Side-chain swaps in a minibinder against PhoP

The target is the alkaline phosphatase synthesis transcriptional regulatory protein PhoP from Pirellulaceae.

Target sequence: MPSSRRILIVEDDEAIRFATVLRLRQQGYQTFTASDGEAGLKAALTLRPDMILMDIRMPKLDGLAALRELKGNPETLHIPVVIVSASPGDQSNALDSGAEYFVRKPYSHELLTQVLASAFAAPTLGR

Starting binder sequence: DEDDEDDEEIKEMMKMVEYFLRKLKSELKDSEKNPSYYKRFIYEEAAEFLEELLEKLKEEEKKKR

The predicted pose of the binder on its target:
């Protein structure tokens, strides 16, 4: 069943956000953006994306706080969240807060593509 | 004509790509405060991607001239 997967990108770096959008659109995803965690929460409710790709390090509301709000809200808790972070110490906190996947920076586009594909495919094989 | 509108969209995309490519390269040259290698790697990857995209857009523009 062909369907365009809709990804909300929450990233505060304007240039990285732009490049990420174009990269994911080349892979066939429909993309939406938010520039901070608060905007990301509002966009998730409004757009109901199929997945959220979210950077932890953002000014104002960081990505872990935004993740906890997404997973605490019945309207958004079902949306899979992929957290990206430069700190391996954030992995436990992100997964414990309900992130489906954690991607360490720096990452290749190939790794990101694999993680997104895995997140969209239901977990049919253990883990 | 529809081809003229597509040509304008290509030119607008090229302007956006050039703008962000310039920003990324400026951040890469200005490393006075930040020794972080991961930020440099992310910016380099993004710049390489935008450079390749810009080349493709330039080729598309040539075909329409």
């Amino acid at each position: 069943m062909p369907s365009s997967r809709r990804i909300l990108i929450v990233e505060d770096d304007e240039a990285i956000r732009f490049a990420t959008v174009l990269r994911l659109r080349q892979q066939g995803y429909q993309t939406f953006t938010a520039s901070d965690g608060e905007a990301g929460l509002k966009a998730a409710l409004t757009l109901r994306p199929d997945m959220i790709l979210m950077d932890i390090r953002m000014p104002k509301l960081d990505g872990l706080a935004a993740l906890r709000e997404l997973k605490g809200n019945p309207e958004t808790l079902h949306i899979p969240v992929v957290i990206v972070s430069a700190s391996p110490g954030d992995q436990s906190n992100a997964l414990d807060s309900g992130a489906e996947y954690f991607v360490r920076k720096p990452y290749s586009h190939e790794l990101l593509t694999q993680v997104l594909a895995s997140a969209f495919a239901a977990p049919t094989l253990g883990r | 004509d529809e081809d003229d509108e597509d040509d304008e969209e290509i030119k607008e995309m090229m302007k956006m790509v050039e703008y962000f490519l310039r920003k990324l390269k400026s951040e890469l040259k200005d490393s006075e405060k930040n020794p972080s290698y991961y930020k440099r790697f992310i910016y380099e990857e993004a710049a390489e991607f935008l450079e390749e995209l810009l080349e493709k857009l330039k080729e598309e523009e040539k075909k329409k001239r």

All structures and effects described here are computed predictions, and real binding may differ.

Round 1. L21I and L28V replace two leucines in the binder's helix 1, neither in steady contact with the target. Predicted binding surpasses that of the starting design, and this variant becomes the parent for further swaps. The new residues also lack steady contacts, so the interface does not explain the gain.

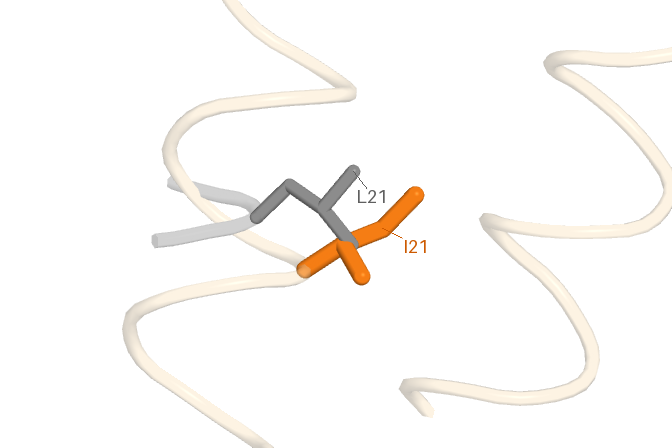
L21I, with no target residue near enough to draw; close-ups show old side chains gray, new ones orange and target residues blue. The close-ups each come from a single predicted structure, whose polar contacts are dashed; the text counts only contacts that most of the models share.

Round 2. F41A, E44A and E45N alter helix 2, where F41 rests on target P106, E44 has no steady partner and E45 forms a salt bridge with target R23. Introduced into the parent, they produce a predicted gain in binding and are kept. A41 still meets P106, while N45 hydrogen-bonds to R23 and the target's Y107 backbone and packs against P106. The short amide may tie target helix and loop together, though its contribution is not isolated.

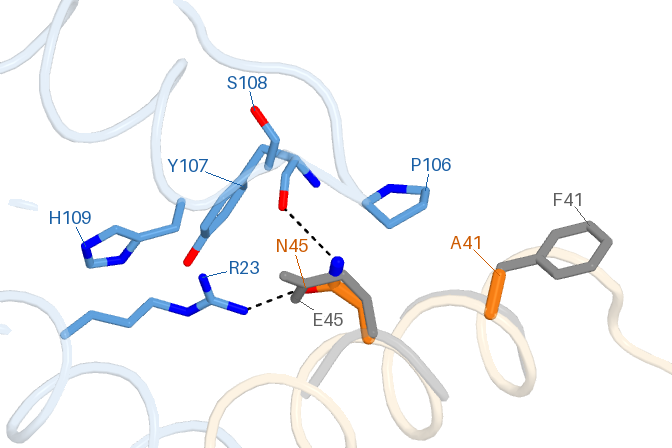
E45N and F41A beside target R23, P106 and Y107.

Round 3. The swaps are L24P, F49L and K56Q. L24 lies against target A15, F49 covers target L22, R23 and Q26, and K56 grazes Q26. If they are introduced, binding is expected to weaken sharply, so the parent stands. No reliable pose emerges. Proline may disrupt helix 1, and leucine offers less surface than the ring.

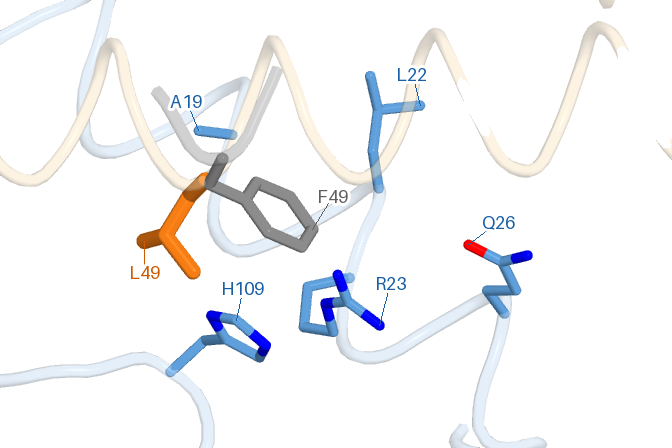
F49L with target A19, L22, R23, Q26 and H109.

Round 4. L24V, F49Q and K56H revisit those positions, joined by N45L at the link to target R23, P106 and Y107. With these in place, modelled binding is far weaker than for the parent, and they are dropped. The binder's placement is uncertain. Leucine's side chain cannot make asparagine's hydrogen bonds, and glutamine probably substitutes poorly for an aromatic face.

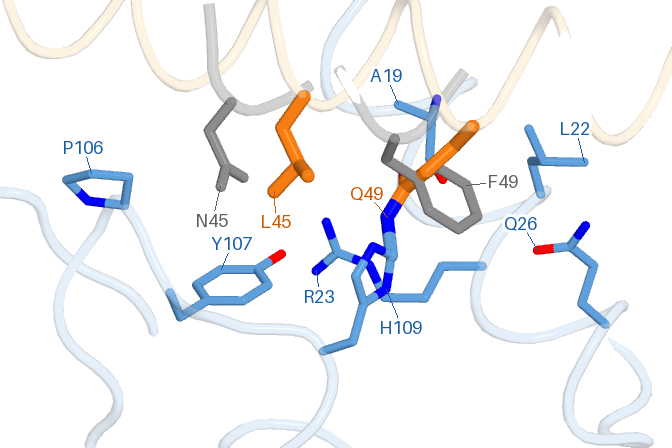
F49Q and N45L near target L22, R23, P106 and Y107.

Round 5. I42L, F49T and L50P fall in helix 2. Alongside F49, I42 contacts target I16, K105 and P106, and L50 contacts target F18 and A19. The swaps are predicted to render the binder much less potent than the parent, which is retained. No dependable complex is found, plausibly because proline distorts the helix while threonine gives up the ring's coverage.

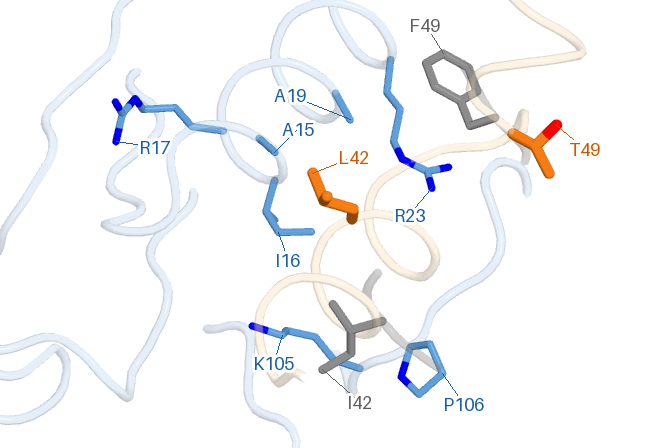
I42L and F49T, laid onto the parent's pose, near target I16, R23 and P106.

Round 6. M13L, M16E, E27K and K64L come together. M13 touches target L22 and M16 target F18; the other two lack steady partners. Predicted binding exceeds the parent's, and all four carry forward. L13 and E16 preserve the packing, and K27 gains a salt bridge to target D13, which loses its hydrogen bond with binder Y43. Replacing an acid with a base near this aspartate may help.

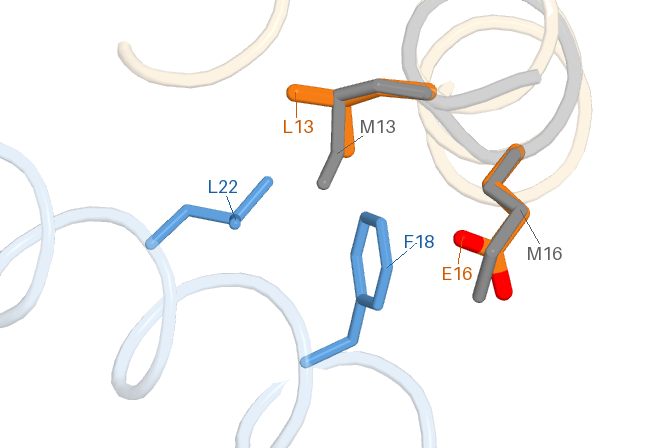
M13L and M16E against target F18 and L22.

Round 7. K27I, N45M and F49M replace the salt bridge to target D13, the amide linking target R23 and Y107, and the ring over target L22 and R23. They produce a large predicted loss in binding and are discarded. The pose is unresolved; losing a charge pair, hydrogen bonds and aromatic packing together may be too costly.

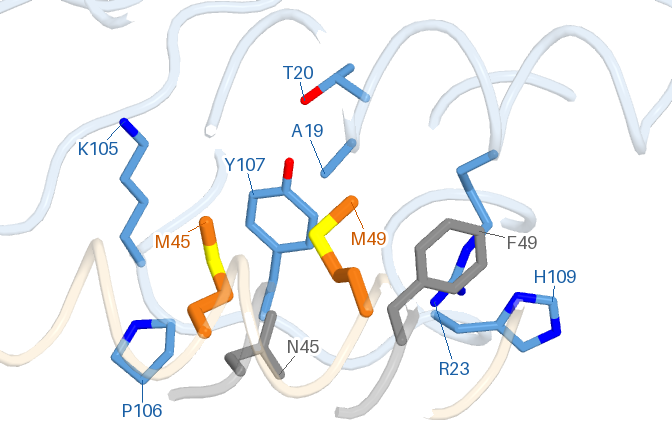
F49M and N45M near target A19, R23, P106 and Y107.

Round 8. D7L, A47K and E59A change residues without steady target contacts. If they are introduced, binding is expected to improve, and this variant becomes the parent. No new residue engages the target steadily. The binder's lower negative charge or altered helix stability might matter, but contacts offer no explanation.

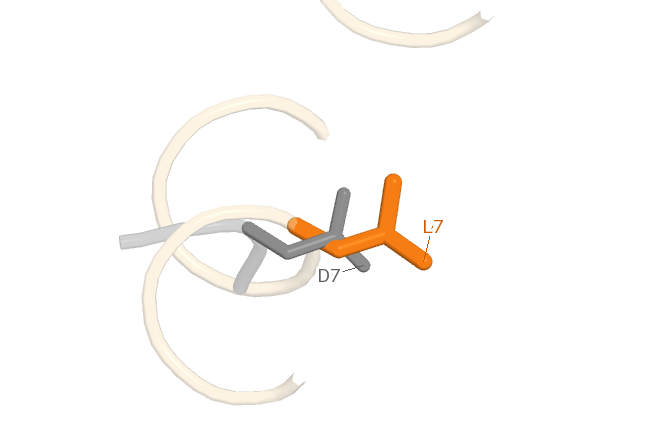
D7L, with no target residue near enough to draw.

Round 9. K27N, N45Y and L50M alter the partners of target D13, of R23, P106 and Y107, and of F18 and A19, respectively. With them in place, computed binding is much weaker than for the parent, which stays. No trustworthy pose results. Asparagine lacks lysine's charge, and tyrosine may be too large for the site N45 occupies.

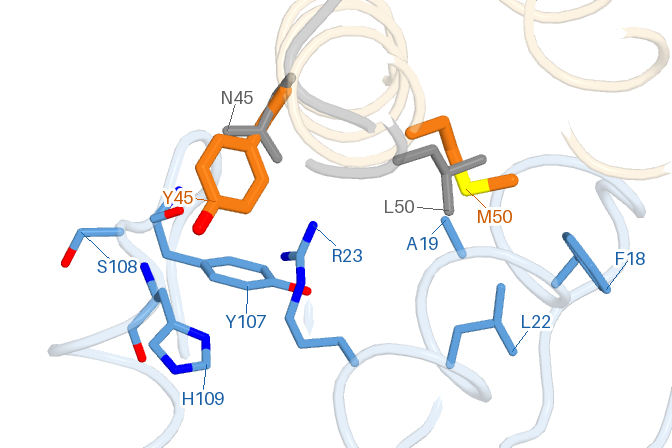
N45Y and L50M near target F18, A19, R23 and Y107.

Round 10. The swaps are V17M, A46I and F49N. V17 meets target F18, A46 skims target I16, A19 and R23, and F49 now spans target A19, L22, R23, Q26 and H109. The variant is predicted to be far less potent than the parent and is set aside. M17 adds L22 and I46 presses on I16, but N49 only brushes R23. The binder also loses A41's contact with P106, I42's with I16 and N45's hydrogen bond to R23, suggesting that helix 2 shifts.

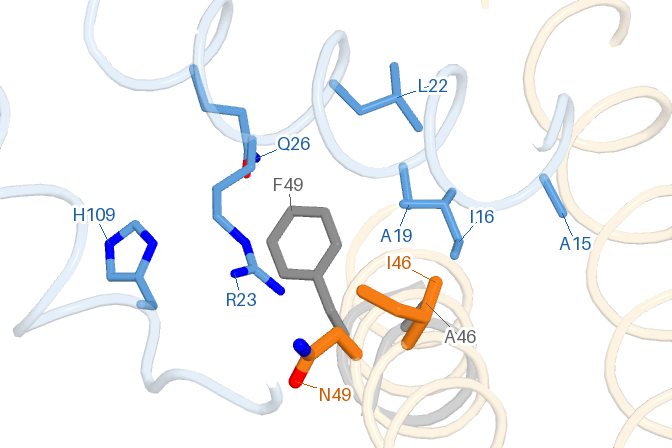
F49N and A46I near target I16, A19, L22 and R23.

Round 11. E16I, Y38F, I42V and A46L are combined. E16 touches target F18, Y38 target A86, and I42 target I16, K105 and P106, while A46 makes only glancing contacts. Modelled binding trails the parent's badly, and none is kept. The first three positions retain their partners and L46 packs against target I16 and A19, but N45 loses its bond to the Y107 backbone. Extra bulk at 46 may displace this neighbor.

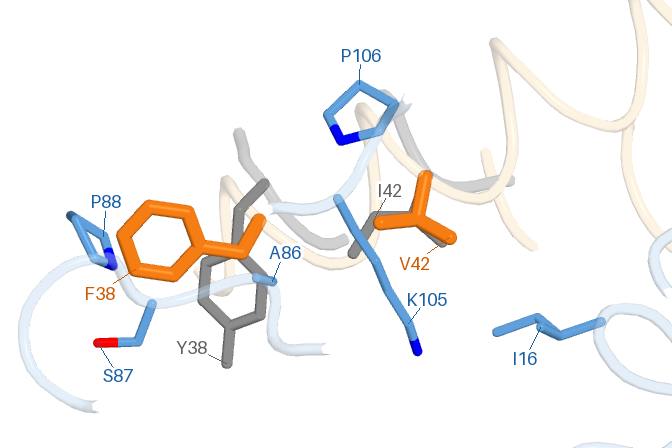
I42V and Y38F near target I16, A86, K105 and P106.

Round 12. V17P, F20Y and A46N replace the valine on target F18, the ring across target E14, A15 and F18, and the small alanine. They produce a steep predicted loss in binding, leaving the parent unchanged. P17 and Y20 keep the same partners, and N46 contacts target A19 and hydrogen-bonds to R23, but binder I42 leaves target I16. Crowding at 46 or helix strain from proline could be responsible.

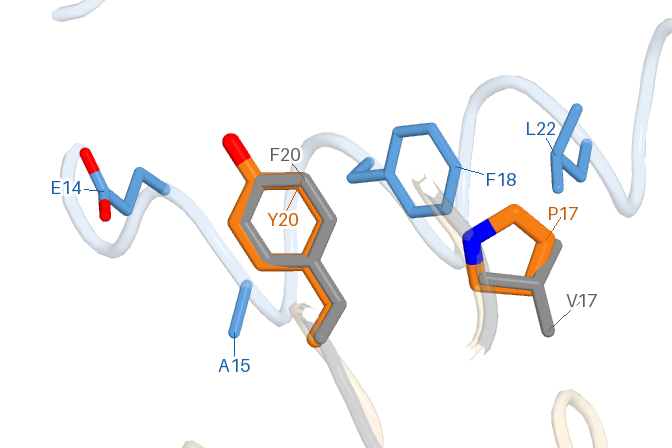
F20Y and V17P beside target E14, A15, F18 and L22.

Round 13. K23V replaces a lysine paired with target E14, and E60L a glutamate without steady contacts. If both are introduced, binding is expected to stay about the same, and the parent is retained. V23 just grazes target A15, and L60 finds no partner. The salt bridge appears dispensable, perhaps because water competes for such surface charges.

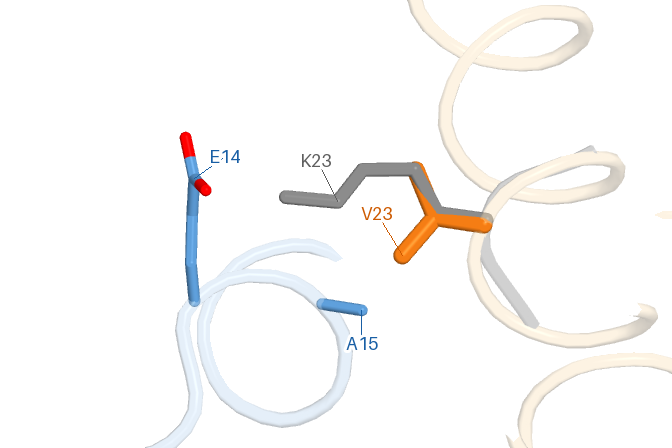
K23V beside target E14 and A15.

Round 14. K29A, E32R and E60L alter positions lacking steady target contacts. With them in place, predicted binding is about the same as for the parent, and they are not adopted. They form no lasting contacts either, consistent with tolerant positions outside the interface.

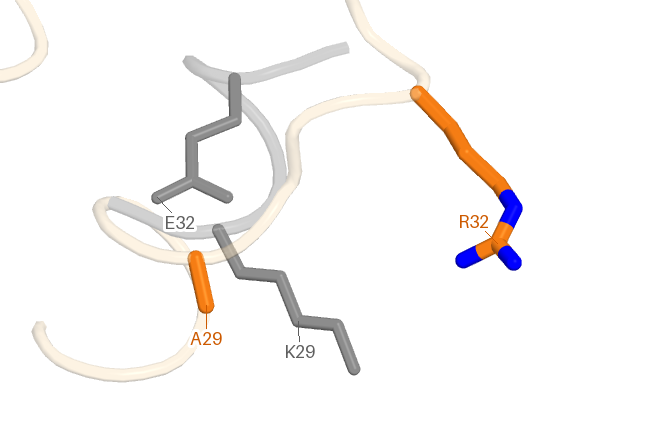
K29A and E32R, with no target residue near enough to draw.

Round 15. The swaps are V17Y, F20Y, N45M and L53I. V17 and F20 share target F18, N45 links target R23 and Y107, and L53 rests on target L22. They are predicted to render the binder far less potent, so the parent remains. No convincing pose is obtained. Two tyrosines may crowd F18, and methionine again removes the amide.

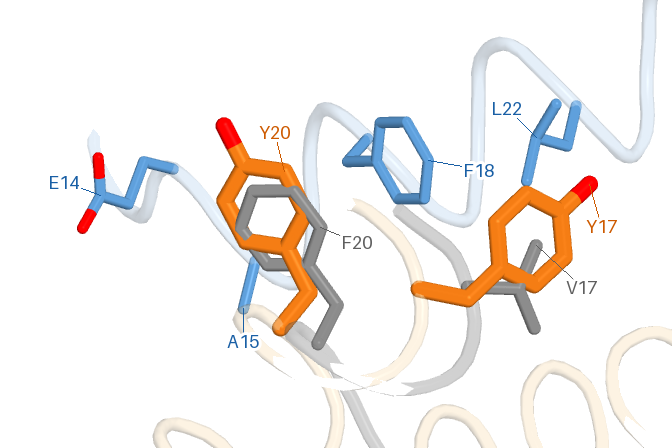
F20Y and V17Y near target E14, A15, F18 and L22.

Round 16. A41G, F49L and L53W change the residues on target P106, on the patch from A19 to Q26 plus H109, and on L22. Predicted binding falls far below the parent's, and the swaps are dropped. G41 scarcely reaches P106, L49 retains only A19 and R23, and N45 loses the Y107 backbone. W53 packs against L22 and Q26 and hydrogen-bonds to the latter, which apparently does not compensate.

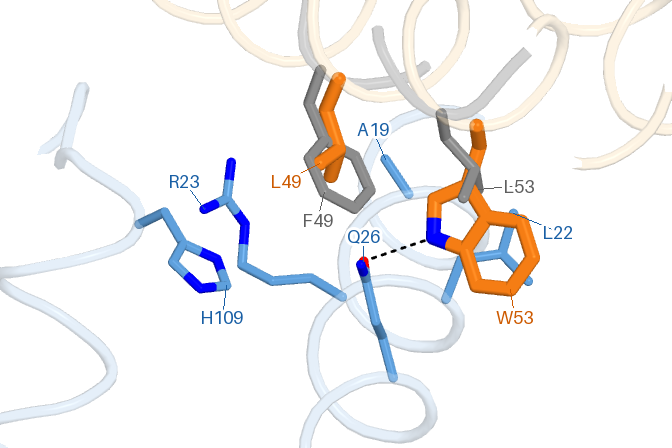
F49L and L53W near target A19, L22, R23, Q26 and H109.

The best design is the round 8 variant, which carries the swaps of rounds 1, 2, 6 and 8 and is predicted to bind far better than the start, with a confidently modelled interface.

Final binder sequence: DEDDEDLEEIKELMKEVEYFIRKLKSKVKDSEKNPSYYKRAIYANAKEFLEELLEKLKAEEKKLR

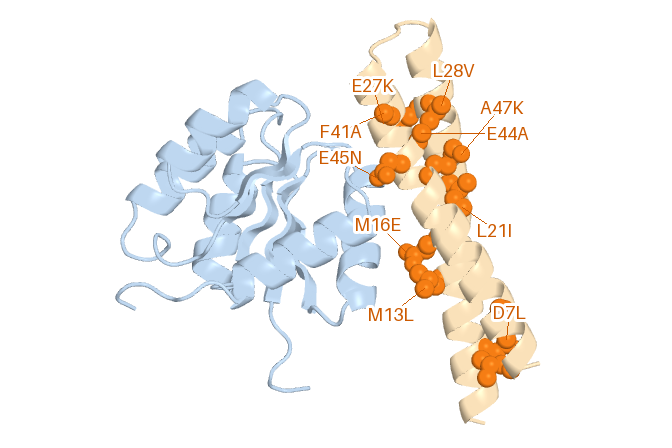
The final complex, with target pale blue, binder pale orange and side chains differing from the start as orange spheres.

The predictions favor hydrophobic cover for the target's A15, I16, F18, A19 and L22, supplied by binder L13, V17, F20, L24, I42, Y43, L50 and L53. They favor phenylalanine at binder position 49, reaching across L22, R23 and Q26, and asparagine at 45, joining R23 to the Y107 backbone. Alanine suffices at 41 against target P106, and Y38 covers target A86. A positive side chain at 27 suits target D13, whereas K23's pairing with target E14 seems optional.

The predictions disfavor replacing F49 or N45, enlarging A46 and putting proline in either helix. Every variant doing so has much weaker predicted binding, even when it adds contacts, although each carries several swaps and individual effects remain inferences.